Designing a small binder for angiotensin-converting enzyme 2

The target is a protein from Solanoideae listed as angiotensin-converting enzyme 2, and its sequence may represent a single domain.

Target sequence: MSSGDGPKVSCEEIQMVQNRIEYCLRQYMSRKEVVNTLFIQDNIEPTFTELVWQKLEEENQEFFQAYYLKLMVKEQIIEFNRLLSEQVKMTQQVPSAIASLPMSNGCNIMPNFFKKT

The binder has 83 residues and three helices. Every structure and every effect on binding described here is computed, not measured.

Starting design: DEEVDEEELVAQLREIANELQDLLLKIDIPAAVFVEIIEFLRDVVRRLRSGDLDPREALRGMRRKVRGLRAVEEDEEEEEEED

This is the structural model for those sequences.
């Protein structure tokens, strides 16, 4: 076996990281989530994971283009679900204050809307 | 009655959102369609937050998007649900 004369990246190491990335892709994880997960759980250096990710992107450009759009959908669904929870709480917490106060005169003072500012 | 409506409405909204996500994650469709759905969802969220959109109307709108995507997926007819 060519253990080499220094730290070399073997095909086995690349394949292992590719396999882990592919598993994460089936879970629709973002690149940052994958890099962090492999670092924390598998002790894989982030720069190495990013290198393998770039290789996969170059080899599978159409797949990753669609994949990134799918991640955006997932994020919008998460935001929608958070809104549902916030709307229920808002209905319970402000029974008549909205009806009698011109709260809309302010710029985004509503409790669930400040993320954009 | 009204309490059941609220809890059931929220559950149906979560269910339709999950169904929409599931379709979009599985289907190979043009990027323009993804962008259109993403913009639709952003508009729904904005209008729900501002109070300009009734959650029941949001549910109906999302159901129409799901029906449209299922028609693109083909083979799956949407005659099961009315309204």
């Amino acid at each position: 076996m060519s253990s080499g004369d220094g730290p070399k990246v073997s095909c086995e190491e690349i394949q292992m990281v590719q396999n882990r990335i592919e598993y994460c892709l089936r879970q629709y994880m973002s690149r940052k989530e994958v890099v962090n997960t492999l670092f924390i759980q598998d002790n894989i250096e982030p720069t190495f994971t990013e290198l393998v990710w770039q290789k996969l992107e170059e080899e599978n450009q159409e797949f990753f283009q669609a994949y990134y759009l799918k991640l955006m959908v997932k994020e919008q669904i998460i935001e929608f679900n958070r809104l549902l929870s916030e709307q229920v709480k808002m209905t319970q917490q402000v029974p008549s204050a909205i009806a009698s106060l011109p709260m809309s005169n302010g710029c985004n003072i509503m409790p669930n809307f400040f993320k954009k500012t | 009655d009204e309490e059941v409506d609220e809890e059931e409405l929220v559950a149906q909204l979560r269910e339709i959102a999950n169904e929409l996500q599931d379709l979009l994650l599985k289907i190979d469709i043009p990027a323009a369609v993804f962008v259109e759905i993403i913009e639709f969802l952003r508009d729904v969220v904005r209008r729900l937050r501002s109070g300009d959109l009734d959650p029941r109307e949001a549910l109906r709108g999302m159901r129409r998007k799901v029906r449209g995507l299922r028609a693109v997926e083909e083979d799956e007819e949407e005659e099961e649900e009315e309204d």

The site on the target is a helical stretch from Ala66 to Val88, mixing hydrophobic and polar side chains, together with loop residues Tyr28 and Asn112 to Lys115. Each new design is made from the best so far, called the working design, and compared with it.

Is the design with A17R and V35F predicted to be a stronger or weaker binder? Far weaker, with no reliable bound structure. Ala17 in the binder's first helix normally rests against the target's Ile77 and Phe80, while Val35 in the second only grazes target Leu69. A long, charged arginine probably fits that hydrophobic patch poorly, though the two changes cannot be separated.

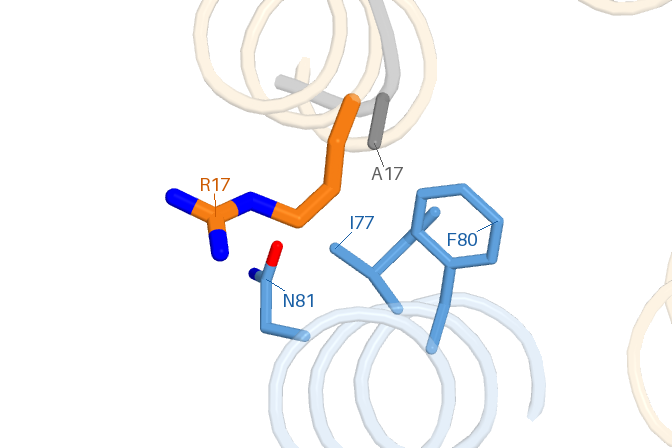
A17R laid onto the earlier pose near target Ile77, Phe80 and Asn81, with the old side chain gray, the new one orange and target residues blue. Here and below, any dashes link polar atoms that lie close in one sampled model; the text counts only contacts that most of the models share.

Would L48Y be expected to bind better or worse? About the same. Leu48, in the second helix, lies against the target's Leu83. Tyrosine keeps that contact, reaches target Phe113 and hydrogen-bonds to Gln87 and the Leu83 backbone, while the binder's Val45 loses touch with Leu83. The added bonds bring no clear gain, so leucine stays.

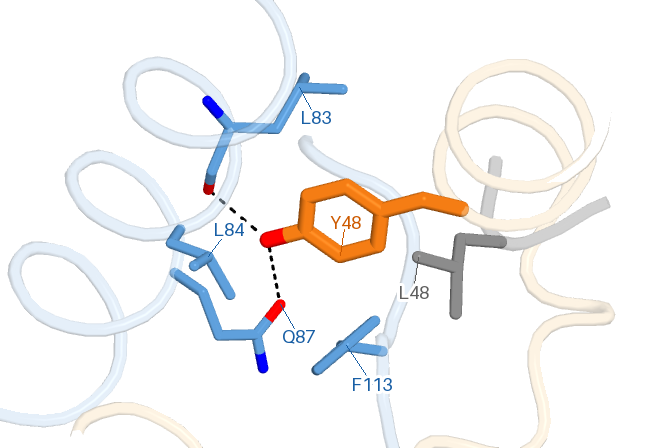
L48Y with target Leu83, Leu84, Gln87 and Phe113.

With L24V, would the modelled binder hold the target more firmly? Yes, and this becomes the working design. Both side chains at this first-helix position meet the target's Val73. The binder's Ile37 now reaches Val73 too, although its Val45 leaves target Leu83. The shorter side chain may let the helices settle more closely around Val73.

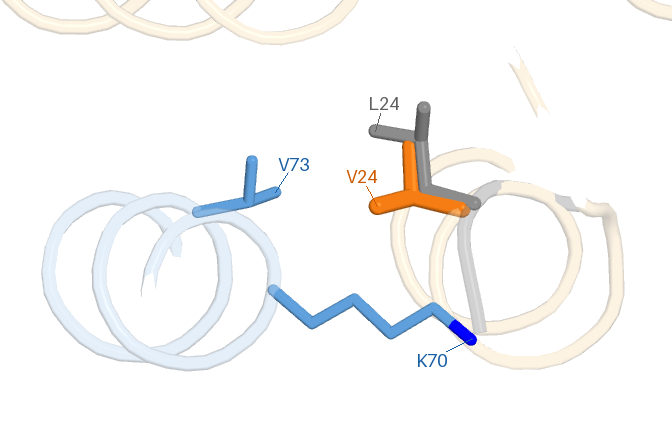
L24V with target Lys70 and Val73.

Does A11R make for stronger or weaker predicted binding? Neither. This first-helix position makes no lasting contact with the target as alanine or as arginine, so the new charge appears to have no partner. The change is not kept.

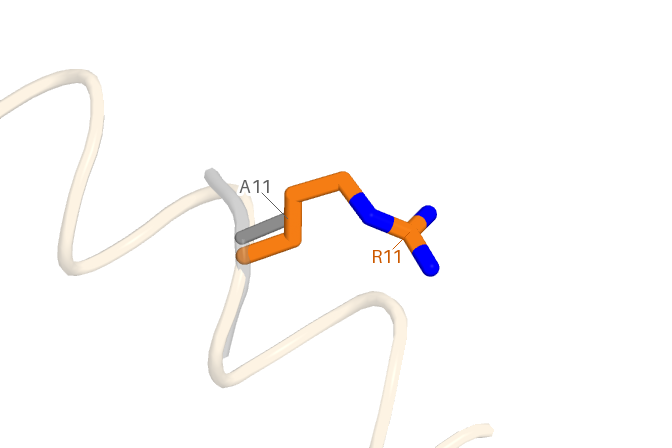
A11R, with no target residue close enough to draw.

Would R49I with M62F bind better or worse in the model? About equally well, and neither is adopted. Isoleucine at 49, in the second helix, gives up arginine's salt bridge to the target's Glu79 and lies against Leu83. In the third helix, phenylalanine at 62 meets target Phe80 as methionine does. The salt bridge seems dispensable, at least in this combination.

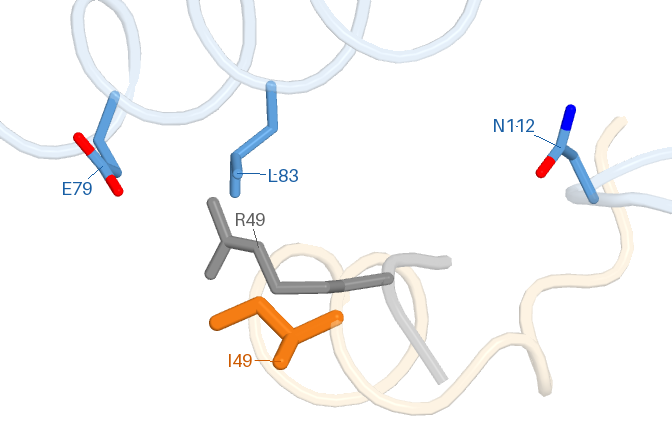
R49I with target Glu79, Leu83 and Asn112.

Would L25F and V35Y give a firmer predicted hold? No, about as firm as before, so the working design stands. Leu25, late in the first helix, touches the target's Tyr28 and Lys70 and makes backbone hydrogen bonds with both. Phenylalanine spreads onto target Tyr67, Leu71 and Lys74 but loses the backbone bond with Tyr28. Tyrosine at 35 sits more fully on target Leu69. There is apparently room for both rings, without a net benefit.

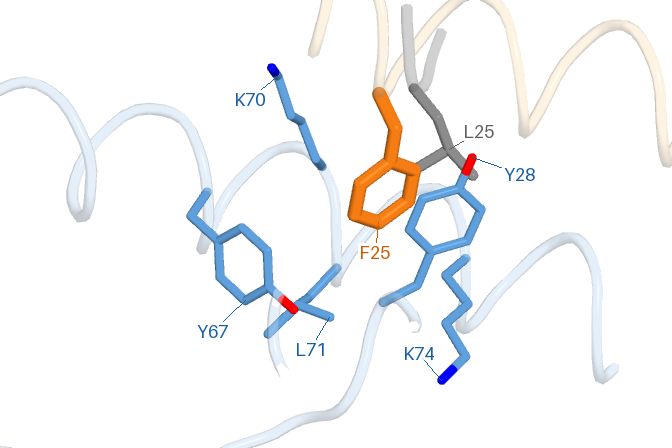
L25F with target Tyr28, Tyr67, Lys70, Leu71 and Lys74.

Is the design with L13R and P55V computed to be stronger or weaker? Much weaker, and the model cannot place it on the target with confidence. In the working design, first-helix Leu13 lies on the target's Phe80 and Leu84, and third-helix Pro55 on target Phe114. Burying a charge among hydrophobic side chains is a likely cost, but losing the rigid proline could also matter.

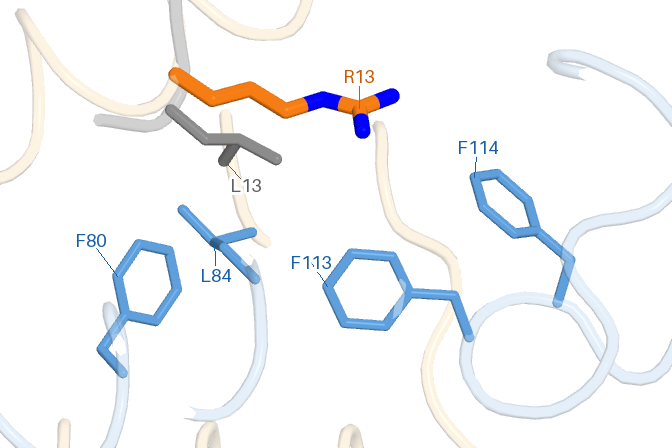
L13R laid onto the earlier pose near target Phe80, Leu84, Phe113 and Phe114.

Would L9F with A17I be expected to bind better or worse? Worse. Both are in the first helix. Phenylalanine at 9 loses leucine's contact with the target's Phe114, while isoleucine at 17 still touches target Ile77 and Phe80. Either could be responsible, but both designs that enlarge Ala17 fare badly, which suggests that space there is tight.

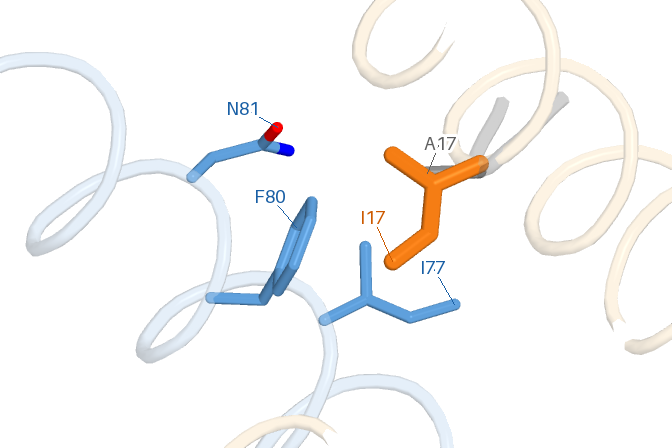
A17I with target Ile77, Phe80 and Asn81.

With V45T, would the modelled grip be firmer? No, much the same, and valine stays. Val45 in the second helix rests on the target's Phe80. Threonine, similar in shape but polar, only brushes target Glu79, Phe80 and Leu83, and the binder's Ile37 slips off target Val73. Close packing at 45 seems not to be essential.

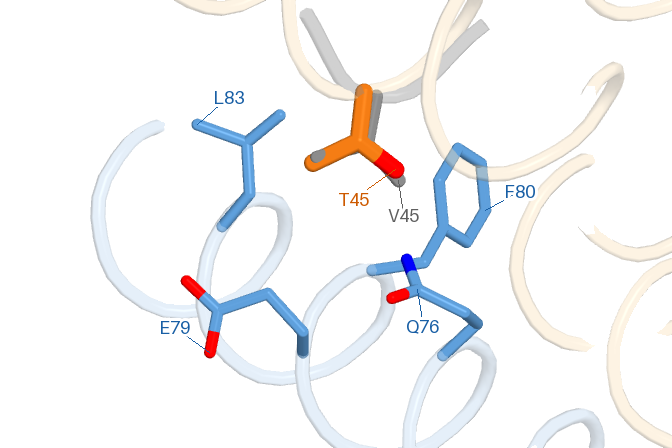
V45T with target Gln76, Glu79, Phe80 and Leu83.

Is L9M a stronger or weaker binder by prediction? Neither, so it is set aside. Methionine, flexible and about as large as leucine, preserves this first-helix contact with the target's Phe114, which probably explains the even result.

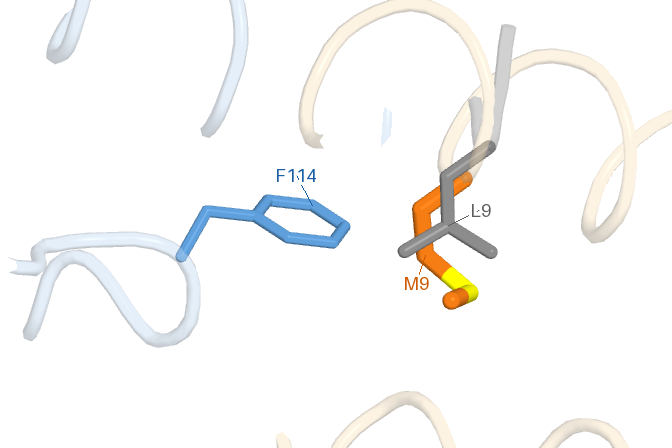
L9M with target Phe114.

Would G51K improve or worsen computed binding? It makes little difference and is not kept. Gly51, in the loop after the second helix, has no stable target contact, and lysine merely skims the target's Gln87, Phe113 and Lys115. The binder's Leu48 trades target Phe113 for Leu84, Phe114 and a backbone bond with Gln87, while its Leu13 leaves Leu84. These shifts may cancel out.

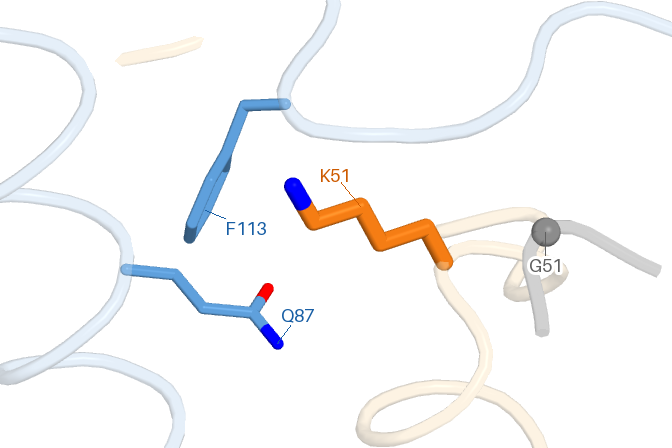
G51K with target Gln87 and Phe113.

Would V24I and L25F be expected to hold the target more firmly? No, less firmly. Isoleucine adds the target's Lys70 to valine's contact with Val73. Phenylalanine touches target Tyr28, Lys70 and Lys74 but lacks Leu25's backbone hydrogen bonds, and the binder's Ala17 comes off target Ile77. Since L25F is tolerated alongside V35Y, the extra bulk at 24, or two enlarged neighbors together, may be the trouble.

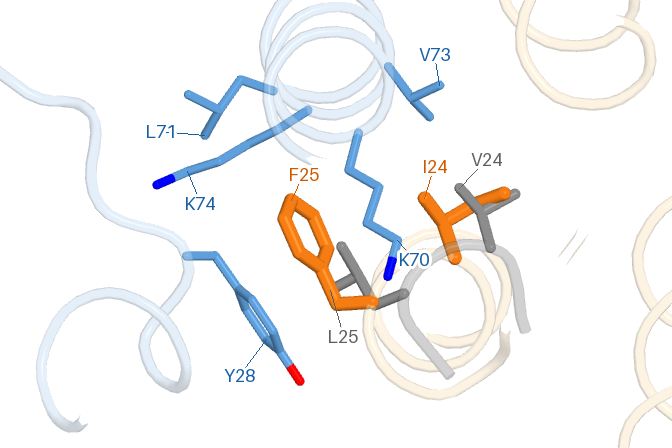
V24I and L25F with target Tyr28, Lys70, Leu71, Val73 and Lys74.

Is the design with F34L and S50I predicted to be stronger or weaker? Stronger, and both second-helix changes enter the working design. Leucine at 34 meets the target's Leu69 and Lys70 as phenylalanine does, and position 50 has no steady target contact either way. Target Lys70 exchanges its contacts with the binder's Leu25 for backbone hydrogen bonds with binder Val24 and Ile27, plus packing against Val24. That rearrangement may help, but neither change can be credited alone.

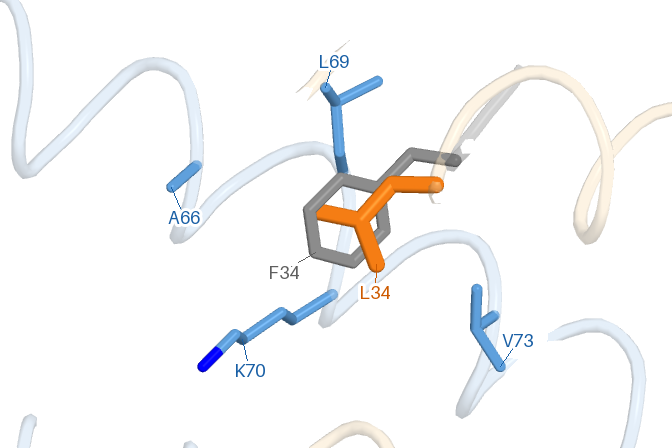
F34L with target Ala66, Leu69, Lys70 and Val73.

Would A11R bind better or worse when modelled on this new working design? Once more, about the same. Neither alanine nor arginine engages the target from this position, and alanine stays.

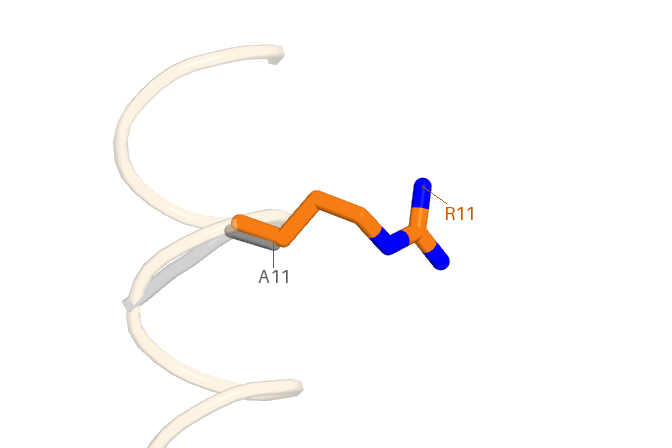
A11R in the updated binder, with no target residue near enough to show.

With V24E, would the predicted hold be firmer? No, looser. Glutamate keeps valine's contacts with the target's Lys70 and Val73, including the backbone bond with Lys70, but forms no salt bridge. The contacts alone do not explain the drop. Placing a charge against hydrophobic Val73 is a plausible cost.

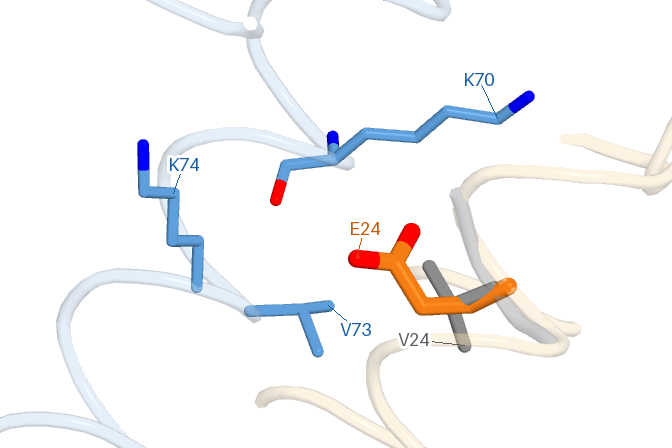
V24E with target Lys70, Val73 and Lys74.

Do Q21L and L34Y make a stronger or weaker binder in the model? Stronger, and both are carried forward. In the first helix, leucine at 21 keeps glutamine's contacts with the target's Lys74 and Ile77 and adds Val73, plausibly a better match for that hydrophobic surface. Tyrosine at 34 stays on target Leu69 and Lys70. The binder's Asp28 gains a salt bridge to Lys70, and the backbone bond with that lysine moves from binder Val24 to Leu25. How the two changes share the gain is unknown.

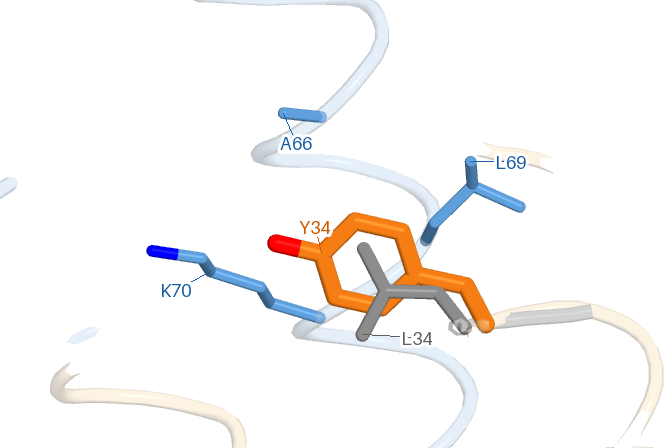
L34Y with target Ala66, Leu69 and Lys70.

Would E6R with L25A be expected to bind better or worse? Far worse. Early in the first helix, Glu6 lies against the target's Phe114, whereas arginine meets target Thr91 instead. Alanine at 25 loses the packing on target Lys70 and the backbone bond with target Tyr28. The binder's Leu53 also loses its backbone pairing with target Lys115. Both ends of the interface seem to loosen, so the blame cannot be assigned to one change.

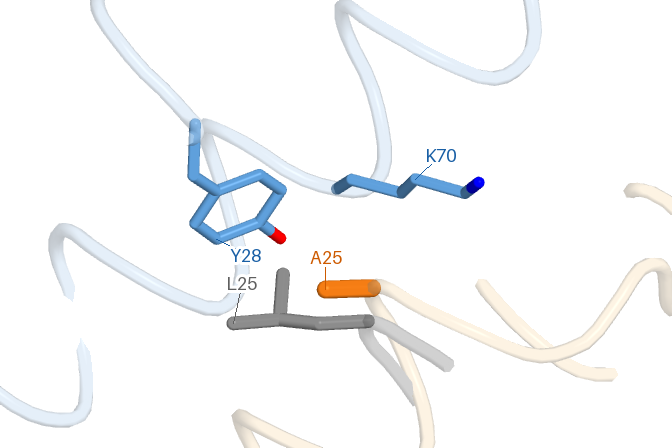
L25A with target Tyr28 and Lys70.

The best design overall carries Q21L, L24V, F34Y and S50I relative to the start. It is predicted to bind far better than the starting design, with a confidently modelled interface.

Final design: DEEVDEEELVAQLREIANELLDLVLKIDIPAAVYVEIIEFLRDVVRRLRIGDLDPREALRGMRRKVRGLRAVEEDEEEEEEED

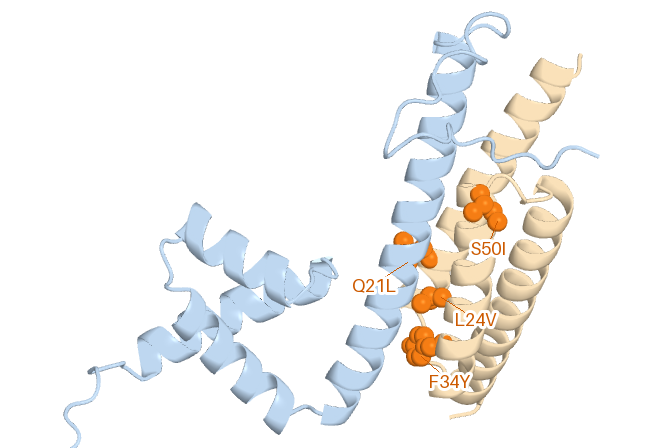
The final complex, with the target pale blue, the binder pale orange and side chains that differ from the start as orange spheres.

What does this target want from a binder? The predictions favor a hydrophobic face along its helical site. The binder's Leu13, Ala17, Leu48 and Met62 gather around target Phe80, while binder Leu21, Val24, Ile37 and Ile38 surround target Val73. Valine is the best side chain tried at 24, and results from paired changes favor a small residue at 17, a hydrophobic one at 21 and at least leucine's bulk at 25. Leucine and tyrosine at 34 each appear in an improved design. At the edges, binder Asp28 pairs with target Lys70, and binder Glu6, Pro55 and the Leu53 backbone meet the target's Phe114 and Lys115.

The predictions argue against a charge at binder position 24 and, less directly, at 13 or 17, and against extra bulk at 17 or 24. Binder positions 11, 45, 48 and 51 tolerate the changes tried without gaining from them, and added contacts alone are no guarantee of better predicted binding.